Designing a nanobody against a phage ABA sandwich domain protein

A helical glutamine stands out at this site on the phage ABA sandwich domain-containing protein from Paenibacillaceae, since two loops of the starting nanobody converge on it. Computation alone supplies the structures here and decides whether a change strengthens, weakens or maintains binding; nothing is measured.

The target sequence is: MLLYIDMQCLARLNQAGFIKPCQGGGPSPYDFYDYNGNEWSLGGQLTNESTVLAPQEVYKQGTRLPTITDLMNWLEIEGFVFSITYNGNGYRVIAQDESGKKYKGKGGTLPYALTSIIEKLLLNRKA

The starting nanobody, numbered sequentially along its chain, is: QVQLQESGGGLVQPGGSLRLSCAASGTDLSGRLTGWYRQAPGKERELVASIFDEYFINYAESVEGRFTISRDNVKNTLYLQMNSLKPEDTAMYYCRDNYTKSWGQGTQVTVSS

A model of the two together, with the target as the first chain:
Amino acid sequence: MLLYIDMQCLARLNQAGFIKPCQGGGPSPYDFYDYNGNEWSLGGQLTNESTVLAPQEVYKQGTRLPTITDLMNWLEIEGFVFSITYNGNGYRVIAQDESGKKYKGKGGTLPYALTSIIEKLLLNRKA
Amino acid sequence: QVQLQESGGGLVQPGGSLRLSCAASGTDLSGRLTGWYRQAPGKERELVASIFDEYFINYAESVEGRFTISRDNVKNTLYLQMNSLKPEDTAMYYCRDNYTKSWGQGTQVTVSS
Repeated sequence: MLLYIDMQCLARLNQAGFIKPCQGGGPSPYDFYDYNGNEWSLGGQLTNESTVLAPQEVYKQGTRLPTITDLMNWLEIEGFVFSITYNGNGYRVIAQDESGKKYKGKGGTLPYALTSIIEKLLLNRKA
Repeated sequence: QVQLQESGGGLVQPGGSLRLSCAASGTDLSGRLTGWYRQAPGKERELVASIFDEYFINYAESVEGRFTISRDNVKNTLYLQMNSLKPEDTAMYYCRDNYTKSWGQGTQVTVSS
């Protein structure tokens, strides 16, 4: 299972107005970045110097790729109750706002389904 | 300068069809999150449909199955095919490019018998 969204999903969310919720604290060794068309993970305790350490420029110039956790945290912090259902062929996410209004998002993968529902919620907010 | 121009609205009976167009100039809609919104009198503006590309399309639940959004990147034009129209679809329809945050002036759709 992919742990983060790709640049195409991030472009969709950014154009819809996505802002990652403030969490307090700096970069985590579990963050993922796109830098010059390559995806980088920040190796934590098991990083091998002969394989990869993310360069300082990845932190400064790269684009952080939101994780599944970041997307679910966004839903929680923005006040949505949500459920995720997998039916063997794809994912469905149902999000409910404080008024009880429900919204539905779908995708063949969990990151795509979460991207879809968050995009829809953001676009409906911009009326 | 960025300009979005809607057309294709009008008066139609229930069950009828209309095709809205939004021609863009001063910007290229390819690779953009673009969409159609509508606002009925006394109501808030709501999302009808959005498209990023052929794989990422969203619809409001009230129009799913009846409306189809599409984009012609050669003509730089966004479309909304509206079928099985109902009186509750009556509204001013606006196109938007979320990248430039630009709106069109709107085109009126009126569904009445």

That glutamine is the target's Q15. It hydrogen bonds to the backbone of binder residues G31 and L33 in CDR1 and lies against Y99 in CDR3. The binder's CDR2 reaches target Q8, R12, S116 and K120, while its framework meets target L123 and A127. Each round makes substitutions in the current lead, the best design so far, and is judged against it.

What does N98F+Y99K do in the binder's CDR3, where N98 grazes target Q15 and L123 and Y99 rests on Q15? The pair underperforms in silico. No reliable pose emerges, so the effects of the added ring and the added charge cannot be separated.

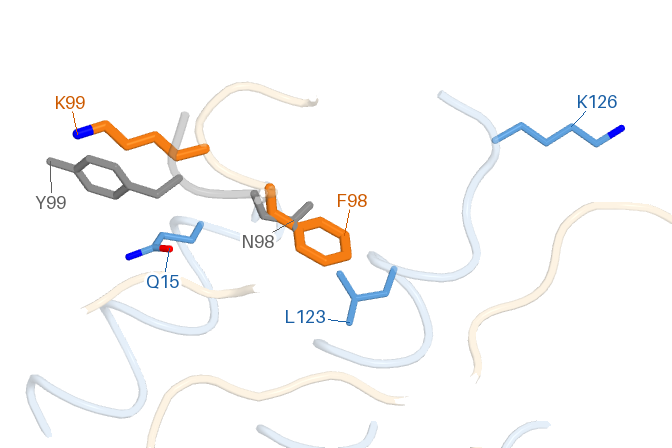
N98F+Y99K near target Q15, L123 and K126, with old side chains gray, new ones orange and target residues blue. Each close-up shows one of several predicted models, with close polar atoms joined by dashes; the text goes by what most predictions agree on, which may be fewer bonds.

How does N98G fare, removing the side chain that brushes target Q15 and L123? It underperforms the starting design in silico and has no dependable pose. So faint a contact explains little, though glycine may loosen the loop.

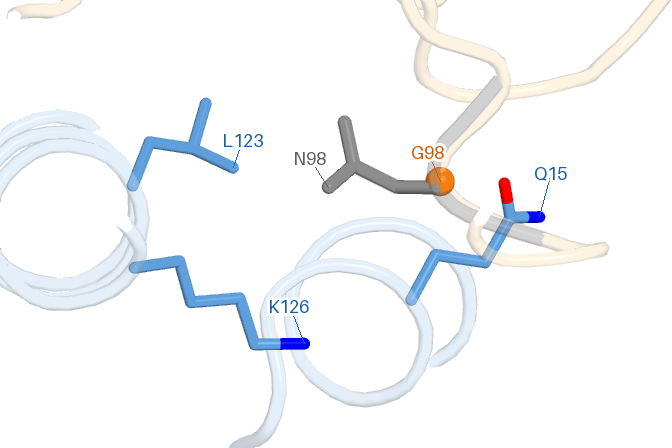
N98G overlaid on the lead's pose, near target Q15, L123 and K126.

What happens with S50N+F52G in CDR2? Binder S50 just reaches target E119 and L123, and F52 lies against Q8 and R12. In silico, this variant underperforms. Its placement is uncertain; losing the ring plausibly removes useful packing, but the larger residue at 50 could also contribute.

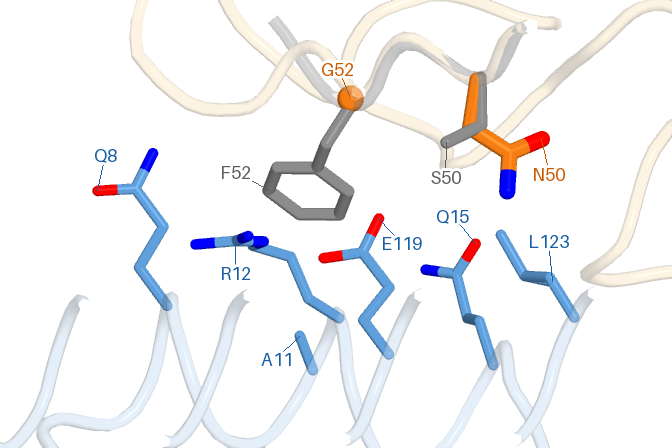
S50N+F52G overlaid on the lead's pose, near target Q8, R12, E119 and L123.

What about F52L+N98D, which replaces the ring on target Q8 and R12 and the amide skimming Q15 and L123? The combination underperforms in silico, without a trustworthy pose. Leucine keeps the hydrophobic character but lacks a flat face, which may matter, although the new charge clouds the comparison.

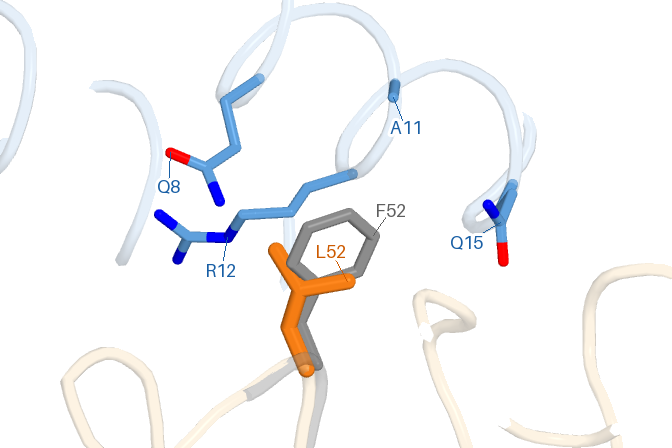
F52L overlaid on the lead's pose, near target Q8, A11, R12 and Q15.

How does the site respond to L33F+N98K+Y99F? Binder L33 nestles among target Q15, A16, E119 and L123, while N98 and Y99 meet Q15 lightly and closely, respectively. The trio underperforms in silico. The model cannot place it with confidence, and crowding at 33 is one possible cause.

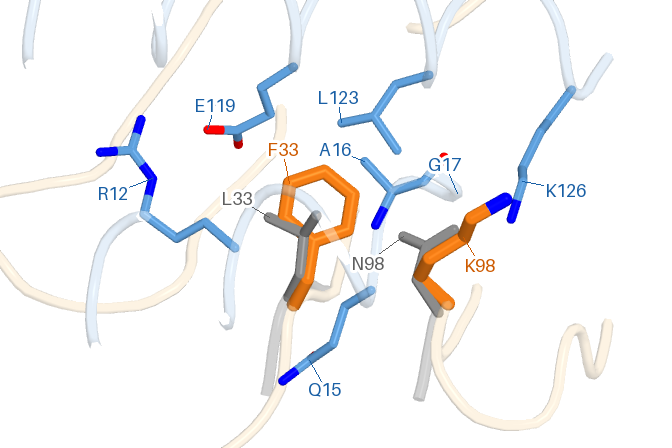
L33F+N98K overlaid on the lead's pose, near target Q15, A16, E119 and L123.

What follows from G31E+L33H, at the CDR1 positions whose backbones bond to target Q15? This design underperforms in silico and finds no settled pose. Glutamate could restrict a backbone shape that glycine allows, or histidine could fit poorly where leucine meets target A16 and L123.

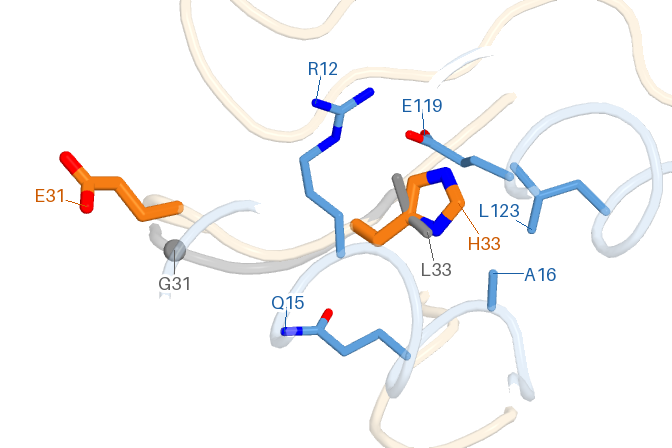
G31E+L33H overlaid on the lead's pose, near target Q15, A16, E119 and L123.

Where does L33F+F52Y+Y59A lead? It alters the leucine between the target's helices, the ring on Q8 and R12, and a CDR2 tyrosine whose backbone bonds to K120. The result underperforms in silico. With no credible pose, the blame cannot be assigned, though alanine could in principle keep that backbone bond.

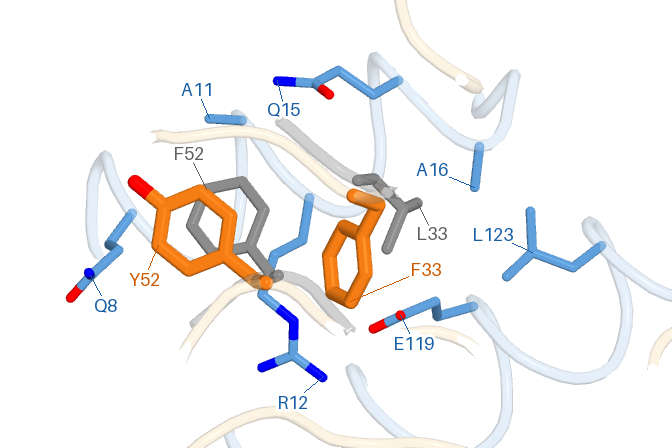
L33F+F52Y overlaid on the lead's pose, near target Q8, R12, Q15 and L123.

What does N98L do alone, putting a hydrocarbon where asparagine skims target Q15 and L123? It underperforms the current lead in silico. Leucine seems a natural partner for L123, yet no firm pose results, and the contacts do not say why.

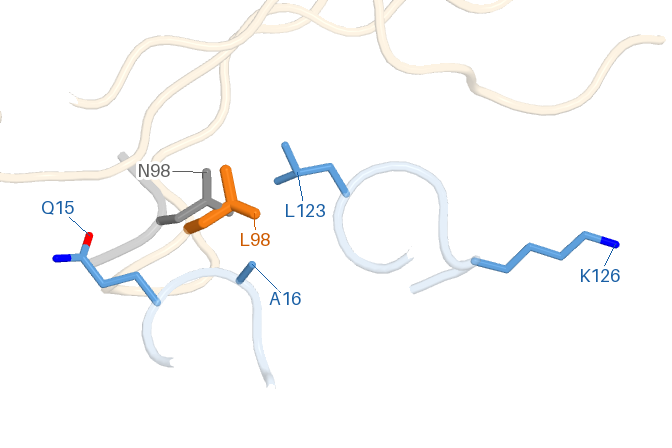
N98L near target Q15, A16, L123 and K126.

And N98D, which keeps the shape of the residue grazing target Q15 and L123 but adds a negative charge? In silico it underperforms, with its pose unresolved. Since glycine and leucine also lose ground, asparagine may support the loop's shape in this starting background.

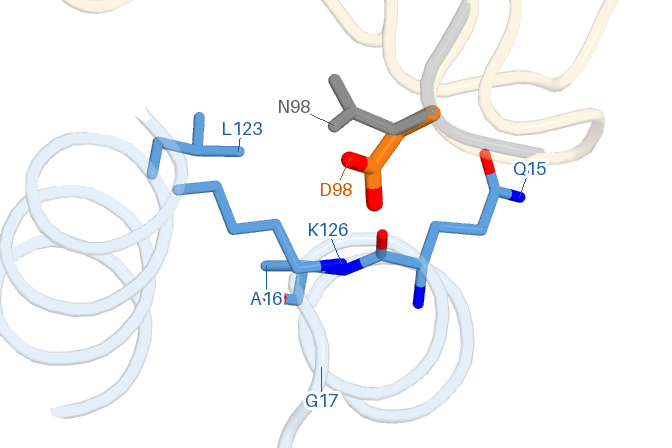
N98D overlaid on the lead's pose, near target Q15, L123 and K126.

What comes of F52H+F56Y+N98R? Both binder phenylalanines lie on target Q8 and R12, F56 also meets Y112, and N98 lightly touches Q15 and L123. The set underperforms in silico and yields no convincing pose. More polar rings might pack less well, but the arginine is an equal suspect.

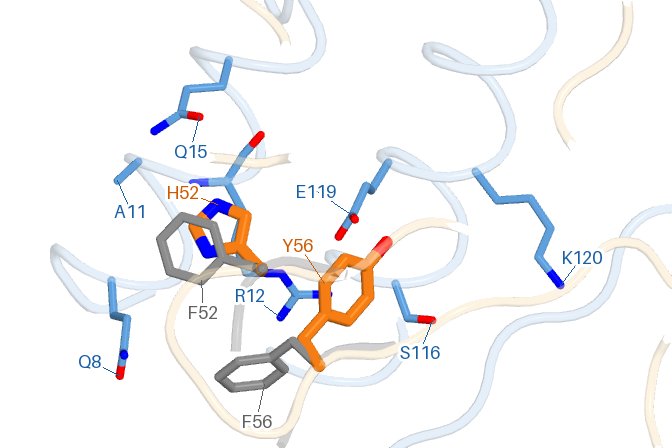
F52H+F56Y overlaid on the lead's pose, near target Q8, R12, S116 and K120.

What does Y59P do at the CDR2 position whose backbone bonds to target K120? It outperforms the starting design in silico by a wide margin and becomes the current lead. The backbone bond survives, and binder S50 gains a hydrogen bond to target E119. Binder N58 trades its earlier bond with S116 for one to that residue's backbone and adds one to K120. Proline restricts backbone rotation, so it probably holds its neighbors in a favorable arrangement.

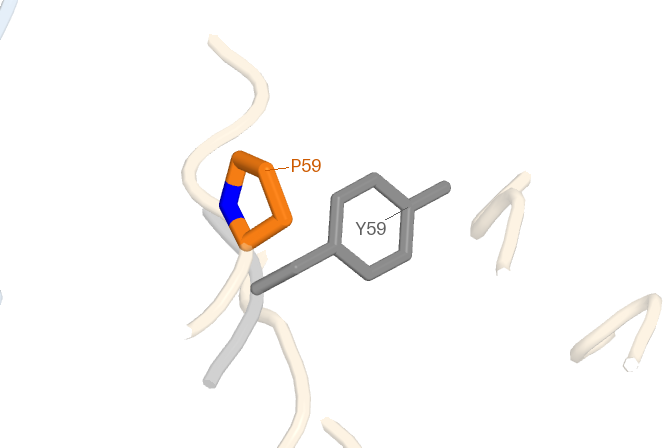
Y59P, with no target residue close enough to be drawn.

How does the new lead take F52Y+R96L? Binder F52 now sits on target A11 and R12, while R96 in CDR3 has no lasting contact. The pair heavily underperforms in silico, and the pose becomes unreliable. The added hydroxyl may crowd the helix, or the arginine may have a structural role.

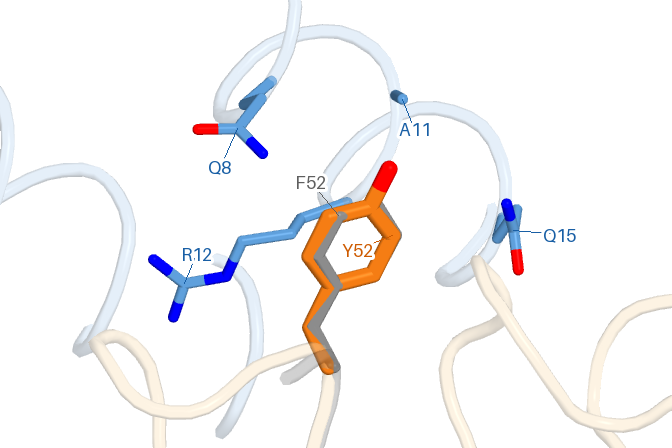
F52Y overlaid on the lead's pose, near target Q8, A11, R12 and Q15.

What is the effect of R32H+D53Q, where binder R32 in CDR1 brushes target Q15 and D53 in CDR2 now only brushes Q8? This variant outperforms the current lead in silico, and both substitutions carry forward. The new residues touch the same partners just as lightly. Removing charges at the rim might help, but the contacts do not explain the gain.

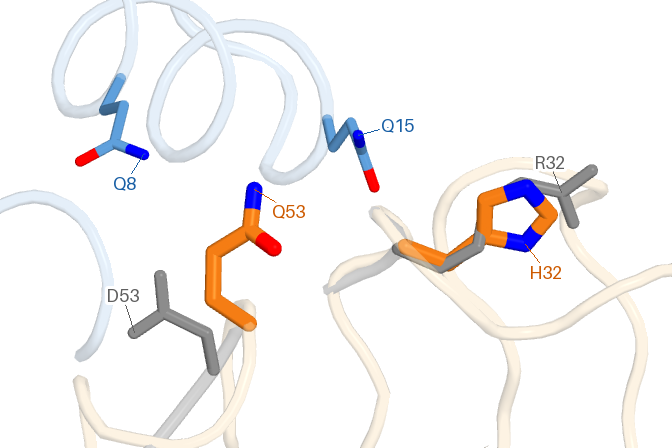
R32H+D53Q near target Q8 and Q15.

What does N98L+Y99K+K101E bring to CDR3? Binder N98 grazes target Q15 and L123, Y99 rests on Q15, and K101 makes no steady contact. The trio outperforms the current lead in silico and replaces it. L98 now presses against L123, K99 keeps the contact with Q15, and E101 stays clear. Binder Y37 and R96 gain hydrogen bonds to the backbone of target L123 and K126, respectively, suggesting a better seat on the helix end. N98L alone lost ground earlier, so its value appears to depend on context, and no single substitution earns the credit.

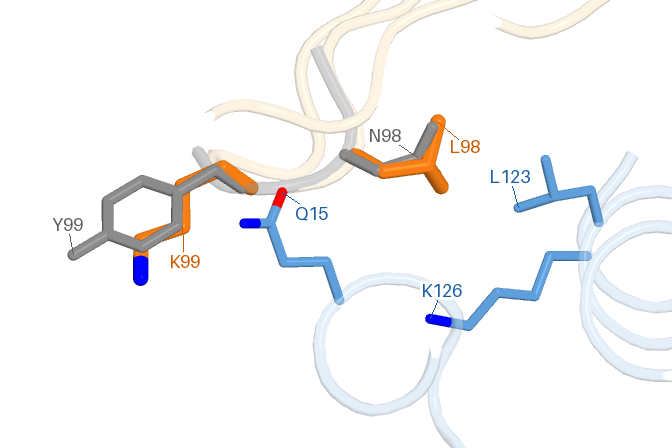
N98L+Y99K near target Q15, L123 and K126.

What happens when L33R puts arginine in place of the leucine among target Q15, A16, E119 and L123? It underperforms in silico by a large margin, with no reliable pose. Although E119 offers an opposite charge, the space probably suits a compact hydrophobic side chain, consistent with the earlier phenylalanine and histidine variants.

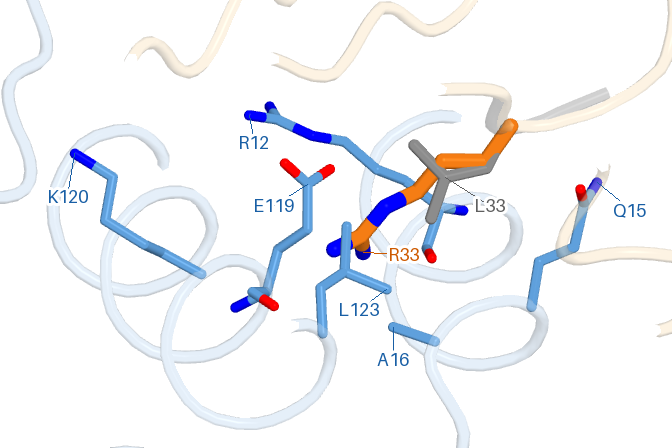
L33R overlaid on the lead's pose, near target Q15, A16, E119 and L123.

How does Q53N+Y55G fare in CDR2, where binder Q53 skims target Q8 and Y55 now hydrogen bonds to it? It roughly matches the current lead in silico and is not adopted. N53 still skims Q8 and G55 loses contact, but binder F56 settles against Q8, perhaps compensating.

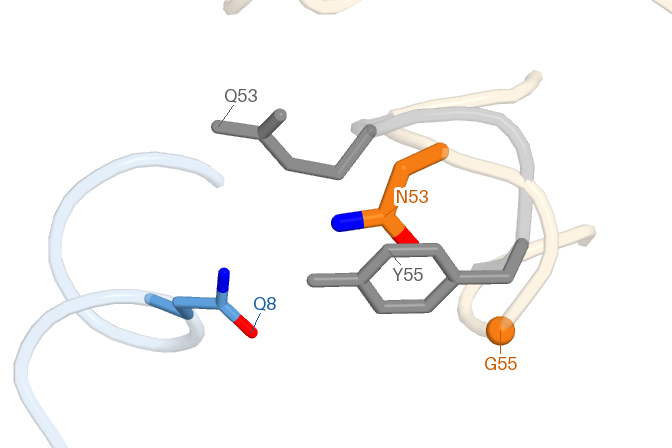
Q53N+Y55G near target Q8.

What of S50R, replacing the binder serine that hydrogen bonds to target E119? The variant severely underperforms in silico. A salt bridge is conceivable, but no trustworthy pose appears. Arginine is likely too long for the gap, in keeping with the earlier loss when asparagine occupied this position.

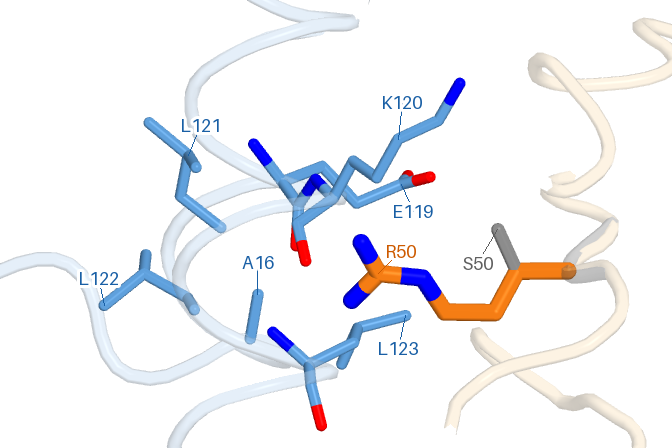
S50R overlaid on the lead's pose, near target E119, K120 and L123.

How does L33Y+Y55R+N58R compare? Binder L33 sits between the target's helices, Y55 bonds to Q8, and N58 bonds to S116, E119 and K120. In silico it underperforms greatly, and its placement is uncertain. Tyrosine may crowd position 33, while the arginines could disrupt hydrogen bonds or repel target R12 and K120.

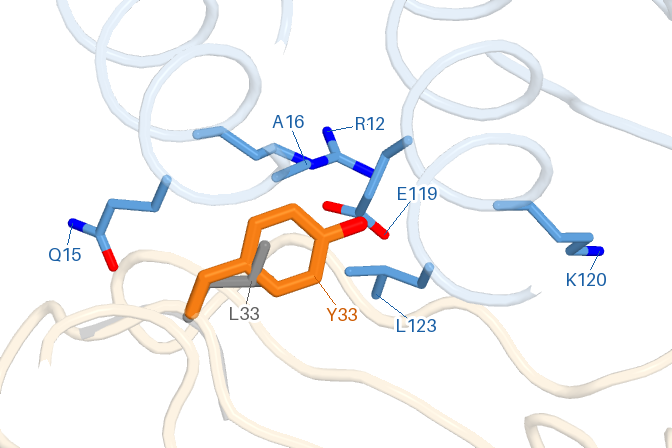
L33Y overlaid on the lead's pose, near target Q15, A16, E119 and L123.

What does Y55T do to the design, shortening the side chain that hydrogen bonds to target Q8? It runs about level with the current lead in silico, and the lead stays. T55 makes no lasting contact, and binder F56 again moves against Q8, suggesting that the tyrosine's bond is dispensable.

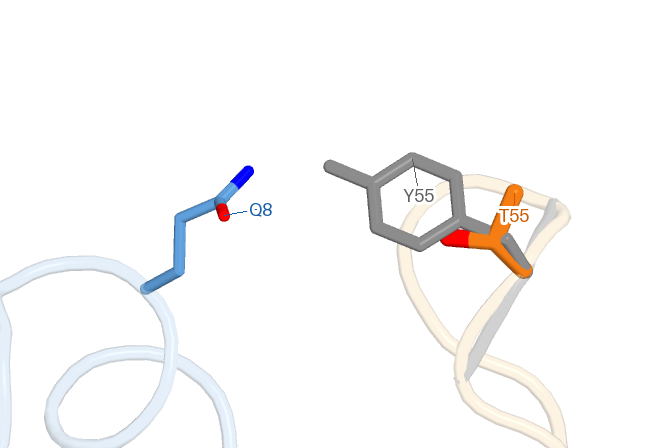
Y55T near target Q8.

The best design carries R32H+D53Q+Y59P+N98L+Y99K+K101E and far outperforms the start in silico, with a confidently predicted interface.

Its sequence is: QVQLQESGGGLVQPGGSLRLSCAASGTDLSGHLTGWYRQAPGKERELVASIFQEYFINPAESVEGRFTISRDNVKNTLYLQMNSLKPEDTAMYYCRDLKTESWGQGTQVTVSS

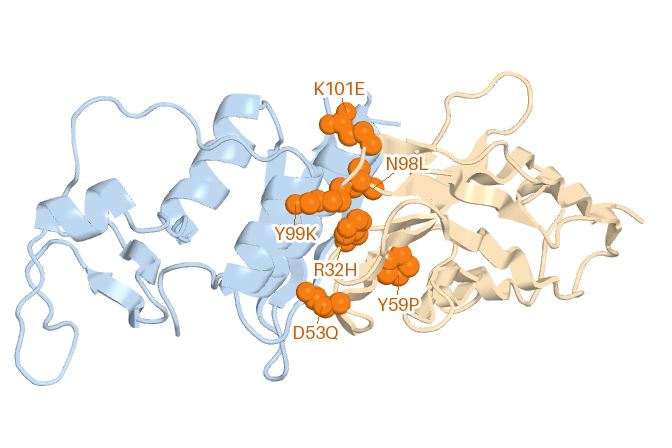
The final complex, with the target pale blue, the binder pale orange and side chains that differ from the start as orange spheres.

The predictions favor a binder that grips target Q15 through the backbone at 31 and 33, with a compact leucine at 33 between the helices. In CDR2 they favor a small hydrogen-bonding serine at 50 for target E119, phenylalanines at 52 and 56 against R12, asparagine at 58 for S116, E119 and K120, and above all proline at 59, the only substitution to help on its own.

Target L123 is covered by binder L33, Y37, L47 and L98, the last favored only alongside the other substitutions. Binder R96 bonds to the backbone of target K126. In the modelled framework, E61 forms a salt bridge with target K120, and E64 with K104 and K106, though neither glutamate is varied here.

Position 55 tolerates small residues. The predictions argue against arginine at 33 or 50 and, less directly, against rings at 33 or replacing F52. An opposite charge on the nearby target surface is not enough reason to put a long side chain in a tight space.